Researcher: The site on this bacterial DUF4258 domain-containing protein mixes exposed hydrophobic side chains with a patch of both acidic and basic residues. How does a nanobody cover the greasy surface while satisfying the charges beside it?

The target sequence is MPEVREKIVWSLHAIKKLRIEGLRKKEVETSLKECIIIEDYSMEGRPFPGCLVLGFINSTPVHSVIAIDKDFDRIFVITVYKPSLERWEYDWKTRKKQN

The starting nanobody is DVQLQESGGGLVQAGGSLRLSCAASGSVFSGLISGWWRQAPGKEREFVARIINGESTELADSVKGRFTISIDSAENTLALQMNRLKPEDTAVYYCFAFDYGAYWGQGTQVTVSS

A model of the two together, with the target as the first chain:
């Protein structure tokens, strides 16, 4: 029988963020299948390349910070949130300038 | 800011044992990843053992059955018990914790003589 590995592992912080943001774990996971990378956090000193991605649950934008676990071919979900127009332009991909 | 400090490295004969310890200045070992990586001269740093969310343990294939990883929450330490050591286990061993930030120790040398 082929070994089945969990493809998505959630940090405890990200699980807490699901409740705070009123998001469902399965819906966020589905939104990751067709998400787009909007910021790349692959920096020196990290064994897990990371990024901020934009996905949608129906018409609601959702941002997820994820990291790649190359050792086990899976991803980690570090945090999730609904972006606000206070910090993001209407495209949900462009940060507003700080004054 | 969390600081990690390894101890317990040294020179040991093949077949021997060592226990590495990593002390943290803050509470980080209940985060997403707590673990050990190692780097031999001229090679890339490689995964050895880790604990996910303070619960699930994972070991590299090359060390399964020989190494054991554990957290002592009361002492705020991460340990790696290394048994049946082989010369290919020779490396600098690094403690690592990943939650919001990524924190590495400075490393401790393990040398296994044949």

Modeller: All structures and binding outcomes here are computed, not measured. Numbering runs sequentially along each chain, without an antibody scheme. Each mutant is built on and compared with the reference, the best design so far.

Researcher: Take R50->Q+F96->Y. In CDR2, R50 forms salt bridges with the target's D69 and D71, while F96 in CDR3 rests on its P47 and F48.

Modeller: The pair is strongly disfavored by the calculation, and no reliable pose emerges. Glutamine removes a charge facing acids, and tyrosine adds a hydroxyl to a nonpolar contact. Either could be responsible.

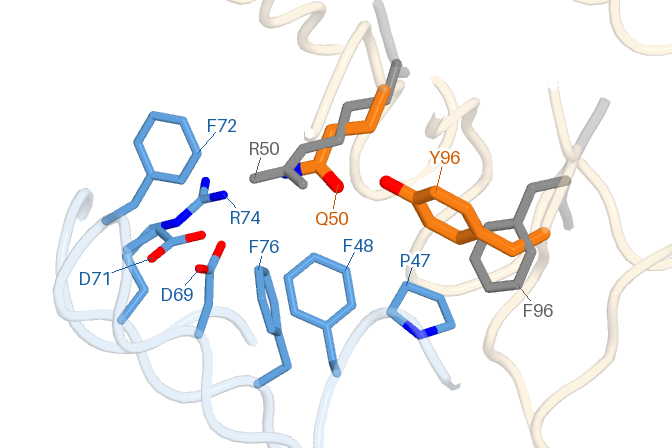
R50->Q+F96->Y near target P47, F48, D69 and D71, with old side chains gray, new ones orange and target residues blue. Here and below, any dashes link polar atoms that lie close in one sampled model; the description keeps to bonds found in a majority of the models.

Researcher: What about E58->I? This CDR2 glutamate pairs with the target's R74 and touches F72, but lies near the like-charged D69.

Modeller: It is predicted to bind far more weakly, with no dependable placement on the target. The salt bridge probably matters more than any relief from repulsion by D69.

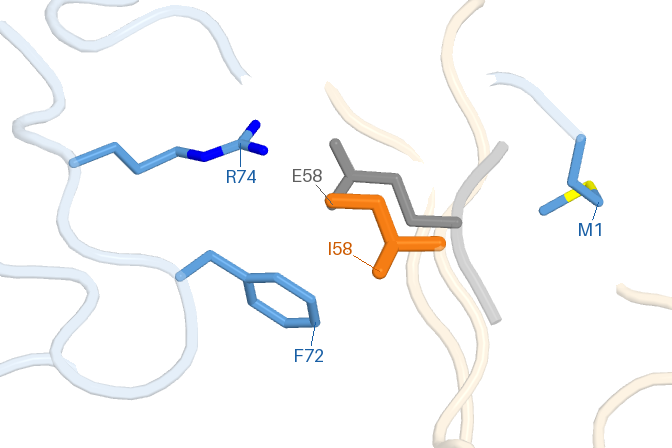
E58->I beside target F72 and R74.

Researcher: And S30->G+F98->M? S30 in CDR1 only grazes the target's L12, and F98 in CDR3 lies against its F48, A67 and I78.

Modeller: Predicted binding is improved, and this mutant becomes the reference. G30 still grazes L12, while M98 keeps the contact with F48. A flexible methionine may fit more easily than a rigid ring, or glycine may relax CDR1; the effects cannot be separated.

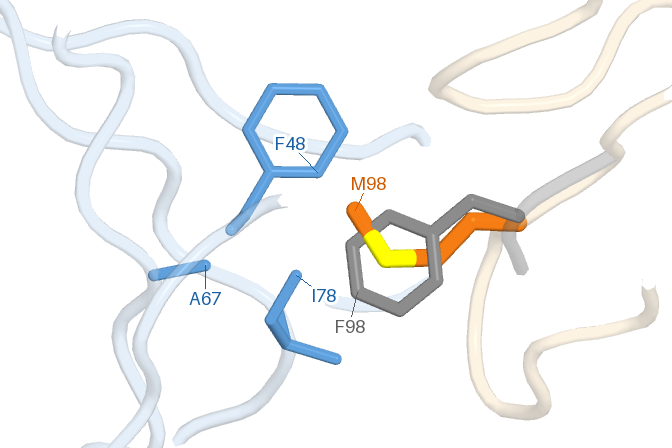
F98->M with target F48, A67 and I78.

Researcher: How does I52->V fare, where the CDR2 isoleucine leans on the target's F76?

Modeller: It is predicted to bind more tightly and is carried forward. V52 leaves F76 and only brushes the target's V9 and R74. The contacts do not explain the gain, though a smaller side chain might let its neighbours settle.

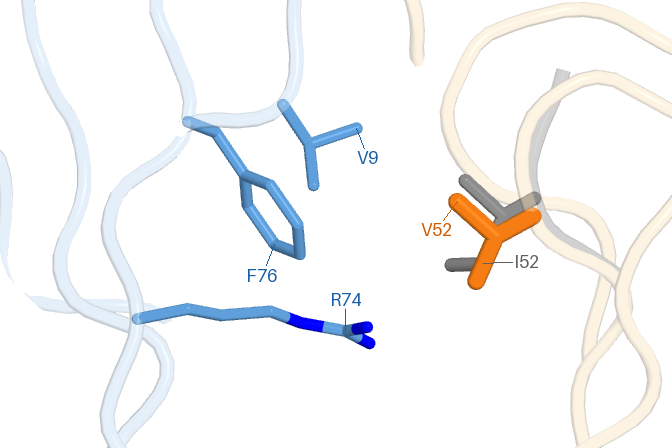
I52->V among target V9, R74 and F76.

Researcher: Consider Y100->W in CDR3. The tyrosine lies against the target's H13 and T79, and its backbone hydrogen-bonds to R46.

Modeller: This is a poorer predicted binder. W100 retains only H13, and the binder's neighbouring D99 loses its contacts with target S11 and L12, including a hydrogen bond to the L12 backbone. The larger ring may shift the loop.

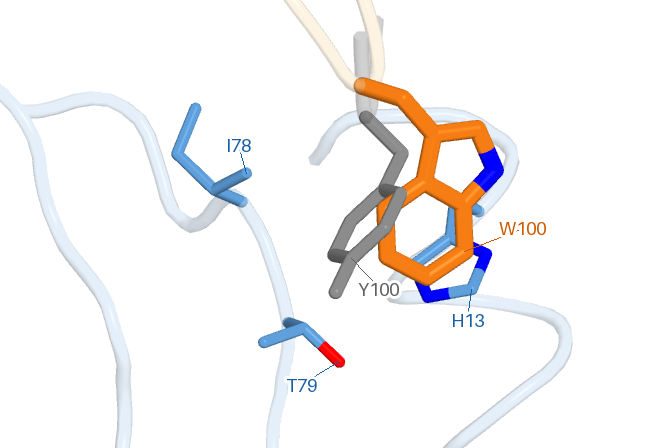
Y100->W with target H13, I78 and T79.

Researcher: What happens with F96->V+D99->S? In this reference F96 contacts the target's P47, while D99 sits against S11 and L12 and hydrogen-bonds to the backbone of L12 and H13.

Modeller: Predicted binding is reduced. V96 still reaches P47, now joined by the binder's M98, but S99 merely skims target I78. A carboxylate suits the exposed backbone amides at the start of a helix, so its loss is a plausible cost, though valine may contribute.

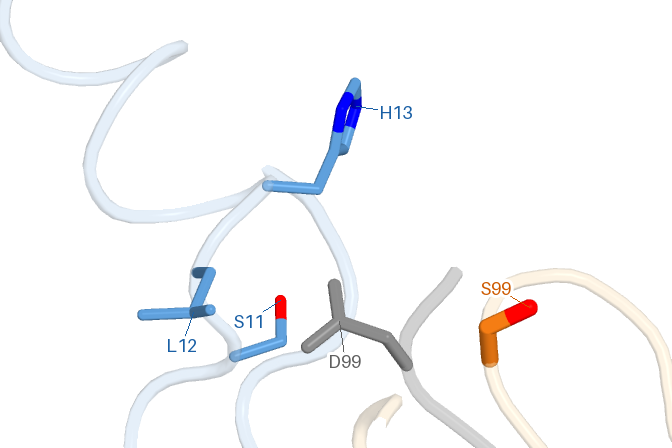
D99->S near target S11, L12 and H13.

Researcher: Suppose the tyrosine against target H13 and T79 becomes an acid, Y100->D.

Modeller: The calculation disfavors it. D100 keeps H13 but not T79, and the binder's D99 again lets go of S11 and L12. Since a larger and a smaller residue both do this, tyrosine's particular shape seems to position the loop.

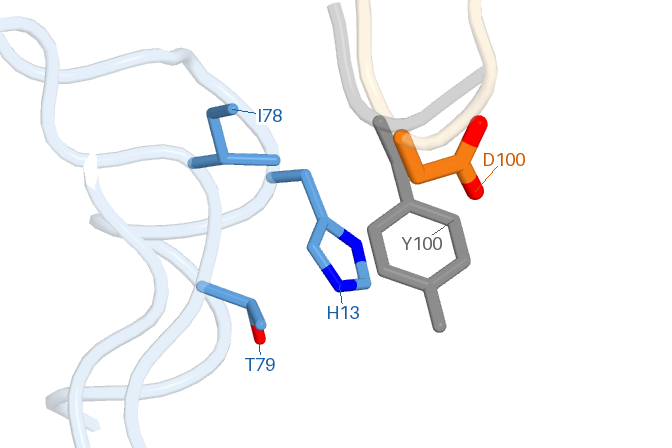
Y100->D alongside target H13, I78 and T79.

Researcher: In CDR2, N53 hydrogen-bonds to the backbone of the target's W10. What does N53->A do?

Modeller: It is predicted to impair binding. A53 hardly reaches target V9, and the interface rearranges. The binder gains a backbone hydrogen bond from G31 to L12 and a salt bridge from E55 to K7, but its R50 loses D71 and its F47 loses F72. The asparagine probably helps hold CDR2 in register.

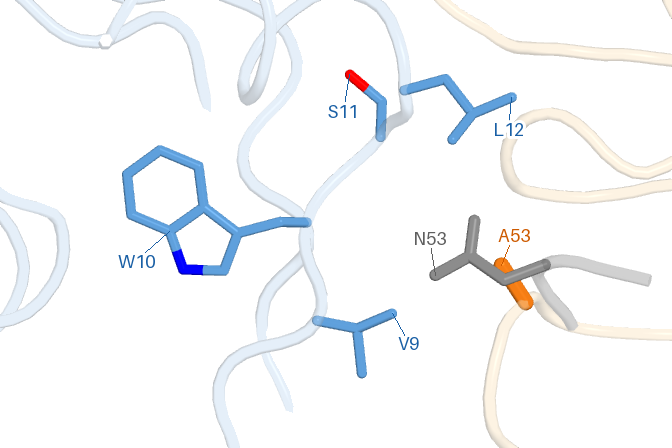
N53->A with target V9, W10, S11 and L12.

Researcher: Take L32->Y+G101->E. L32 in CDR1 contacts the target's S11 and F76, and G101 in CDR3 just brushes its R46.

Modeller: This is a much poorer predicted binder. Y32 keeps those contacts, adds W10 and I78, and hydrogen-bonds to the backbone of V9 and V77, while E101 finds no stable partner. Yet the binder's D99 loses S11 and L12. Tyrosine may crowd it out, although the glutamate could also disturb CDR3.

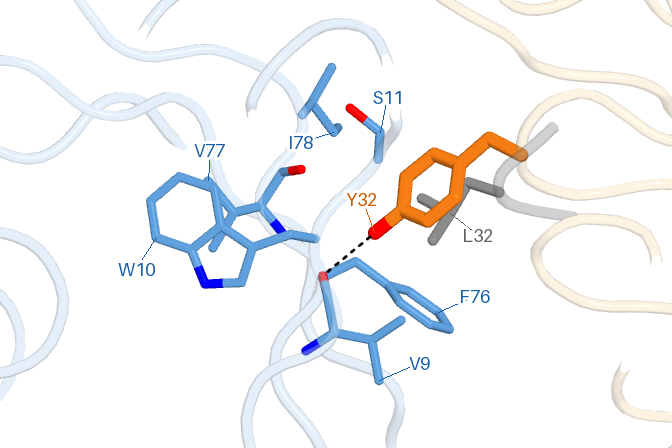
L32->Y amid target V9, W10, S11, F76, V77 and I78.

Researcher: What of the conservative pair D99->N+Y100->F? The aspartate bonds to the target backbone at L12 and H13, and the tyrosine touches H13, T79 and R46.

Modeller: The pair is predicted to bind more weakly. N99 only grazes target I78, and F100 grazes R46 and I78. Shapes are nearly preserved, which suggests that the charge, the hydroxyl or both help seat this loop.

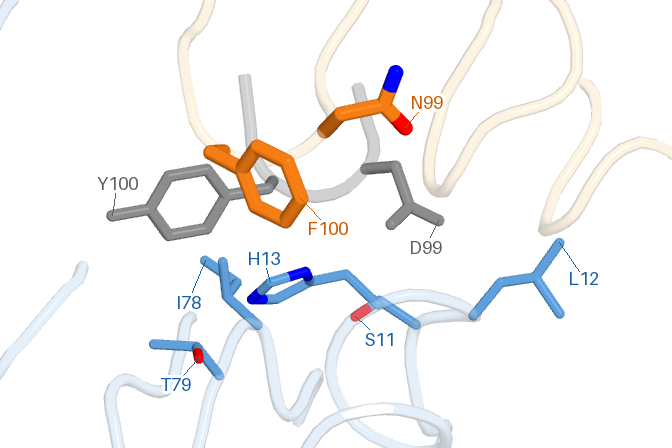
D99->N+Y100->F near target S11, L12, H13, I78 and T79.

Researcher: M98 now lies against the target's F48 and F76. How about M98->V?

Modeller: Predicted binding is sharply reduced, and the complex has no trustworthy pose. Valine is hydrophobic too, but short and branched near the backbone, so it probably lacks the reach to meet those rings.

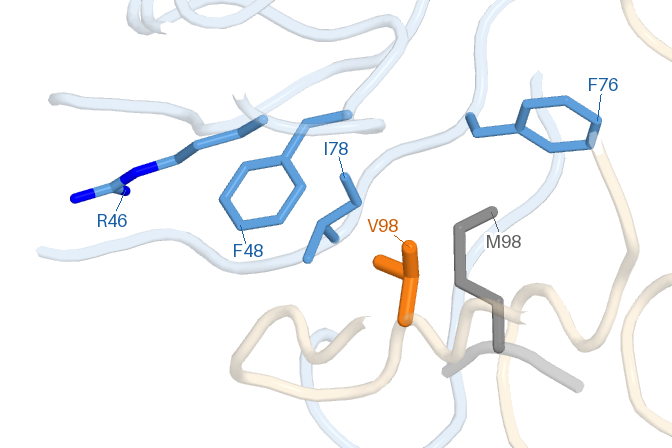
M98->V with target F48, F76 and I78.

Researcher: And L59->D+G101->D? L59 in CDR2 has no lasting target contact, and G101 lightly touches the target's R46.

Modeller: This mutant is favored by the calculation and becomes the reference. D59 just skims target F72, and D101 has no consistent partner. No new salt bridge accounts for the gain. Overall charge or loop shape might, but neither substitution can be credited alone.

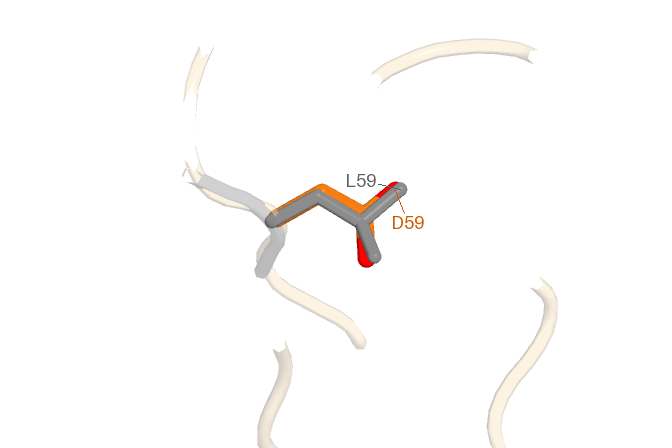
L59->D, with no target residue close enough to be drawn.

Researcher: Consider I33->V+Y100->G. I33 in CDR1 sits on the target's F48 and F76, and Y100 on its H13 and T79.

Modeller: Together they are predicted to impair binding. V33 keeps both rings. G100 makes only a backbone hydrogen bond to target R46, which the binder's A102 now touches too, and D99 loses S11 and L12. That resembles the earlier changes at position 100, making glycine the likelier cause.

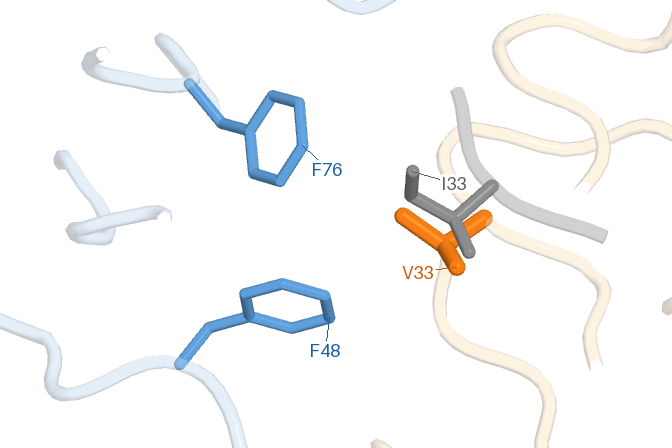
I33->V against target F48 and F76.

Researcher: What about E58->Q+Y100->M? Here E58 forms salt bridges with the target's R5 and R74 and touches F72, while Y100 still meets H13 and T79.

Modeller: The mutant is predicted to bind much more weakly. Q58 keeps F72 and hydrogen-bonds to R74, but cannot form salt bridges. M100 preserves tyrosine's contacts, yet the binder's D99 slips from S11 and L12. Both the lost charge and the loosened loop may contribute.

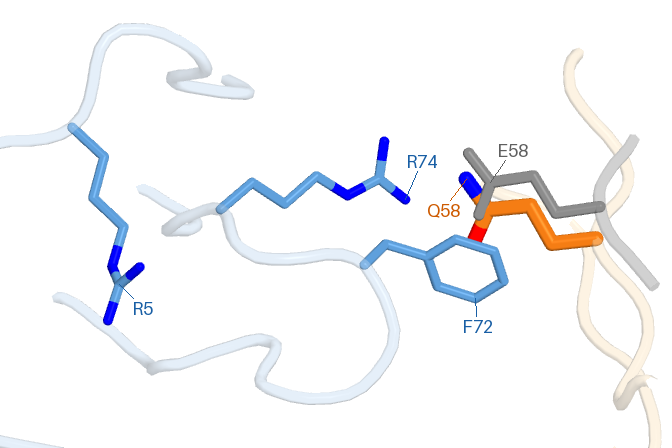
E58->Q with target R5, F72 and R74.

Researcher: How does L32->Y+F96->L fare? L32 touches the target's S11 and F76, and F96 covers its P47 and F48.

Modeller: The calculation strongly disfavors it. Y32 adds target I78, while L96 keeps P47 but loses F48. The binder's M98 gains P47 and its Y100 backbone bonds to R46, but D99 leaves S11 and L12. That happens in both mutants containing Y32, which fits crowding, although neither isolates it.

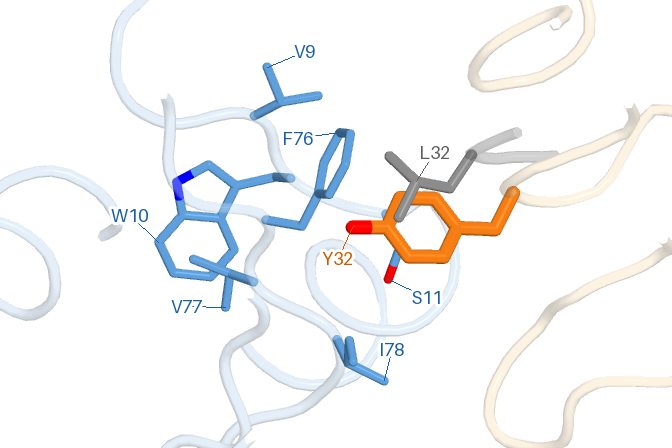
L32->Y near target S11, F76 and I78.

Researcher: Take F96->D alone, replacing the ring that covers target P47 and F48.

Modeller: Predicted binding is greatly reduced. D96 touches P47, as the binder's M98 now does, but loses F48. An aromatic contact is gone, and putting a carboxylate against a nonpolar surface probably costs it water without compensation.

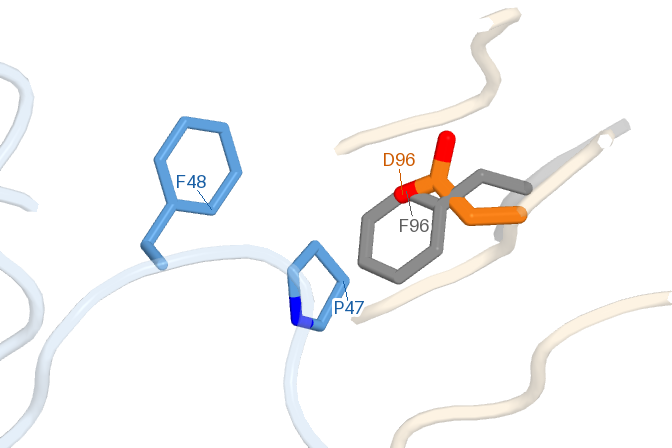
F96->D beside target P47 and F48.

Researcher: And N53->P+Y100->A? N53 bonds to the target's W10 backbone, and Y100 rests on its H13 and T79.

Modeller: This is a far poorer predicted binder, without a credible pose. Proline cannot donate that hydrogen bond and constrains CDR2, while alanine strips away the ring. Both positions are sensitive on their own, so the damage may be shared.

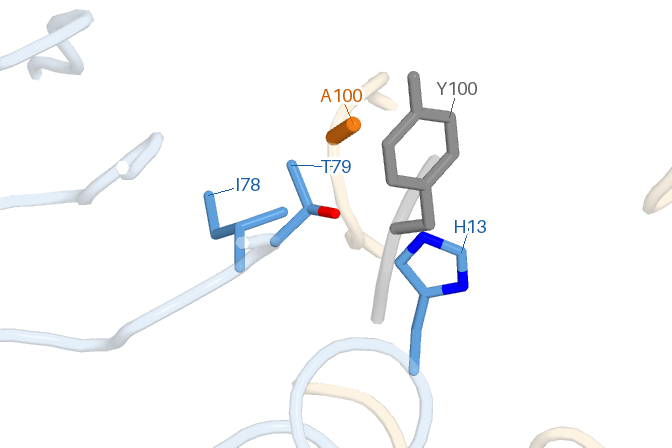
Y100->A with target H13, I78 and T79.

Researcher: What does R50->N do? The arginine pairs with the target's D69 and D71 and lies along F48 and F72, though close to the positive R74.

Modeller: It is predicted to impair binding severely. N50 only brushes R74, the binder's I33 loses F76, and its F47 loses D71. Arginine's length and charge apparently serve the aromatic and acidic residues together, which a short neutral amide cannot do.

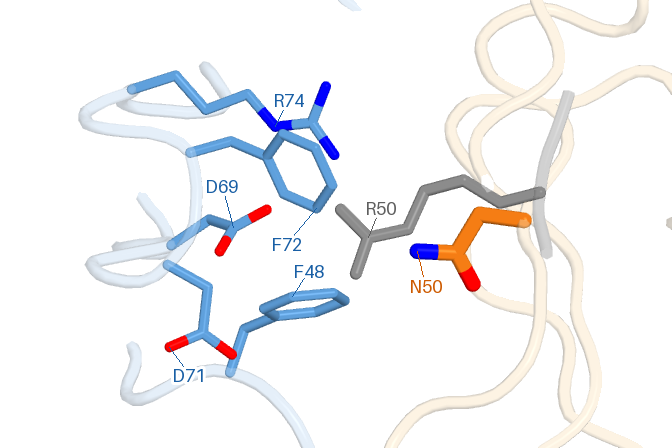
R50->N among target F48, D69, D71, F72 and R74.

Researcher: Consider I33->S+D99->L. I33 contacts the target's F48 and F76, and D99 bonds to its backbone at L12 and H13.

Modeller: The pair is heavily disfavored by the calculation, with no reliable complex. It puts a polar group against aromatic rings and a hydrocarbon against backbone that needs hydrogen bonds. Either mismatch could explain the result.

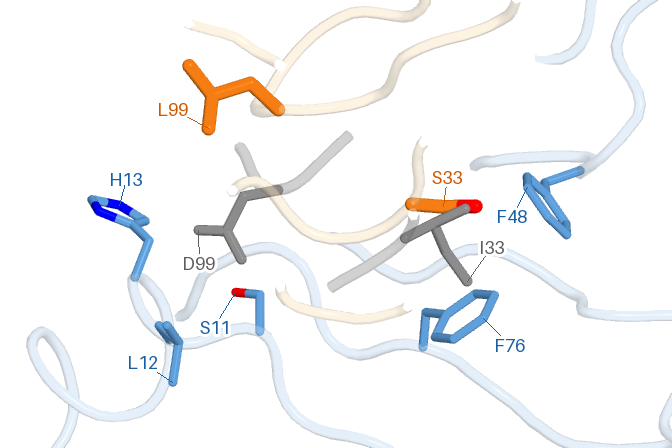
I33->S+D99->L near target S11, L12, H13, F48 and F76.

Researcher: Which design is best overall?

Modeller: The one carrying S30->G+I52->V+L59->D+F98->M+G101->D. It is a far better predicted binder than the start, and its interface is modelled with confidence.

Its sequence is DVQLQESGGGLVQAGGSLRLSCAASGSVFGGLISGWWRQAPGKEREFVARIVNGESTEDADSVKGRFTISIDSAENTLALQMNRLKPEDTAVYYCFAMDYDAYWGQGTQVTVSS

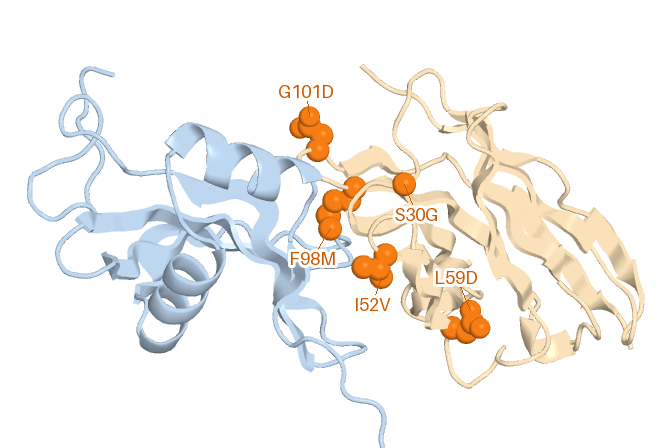
The whole final complex, with the target pale blue, the binder pale orange and side chains that differ from the start as orange spheres.

Researcher: So what does this target want from a binder?

Modeller: The predictions favor hydrophobic cover for the target's P47, F48 and F76. The binder supplies it with an aromatic F96, a long, flexible M98 and aliphatic L32 and I33, supported by framework W37 and W104, whose roles are untested. Around target F72, which binder F47 touches, they favor complementary charges: R50 against the target's D69 and D71, and E58 against its R5 and R74. For the target's backbone they favor N53 bonding to W10 and D99 bonding to L12 and H13, with tyrosine at 100 apparently holding that aspartate in place.

At the binder's margins they prefer valine to isoleucine at 52, and accommodate glycine at 30 and aspartates at 59 and 101. They argue against neutralizing 50 or 58, placing an acid at 96, shortening 98 to valine, or replacing N53 or Y100. They also caution against bulk at 32 and other changes that dislodge D99, even when new contacts appear elsewhere.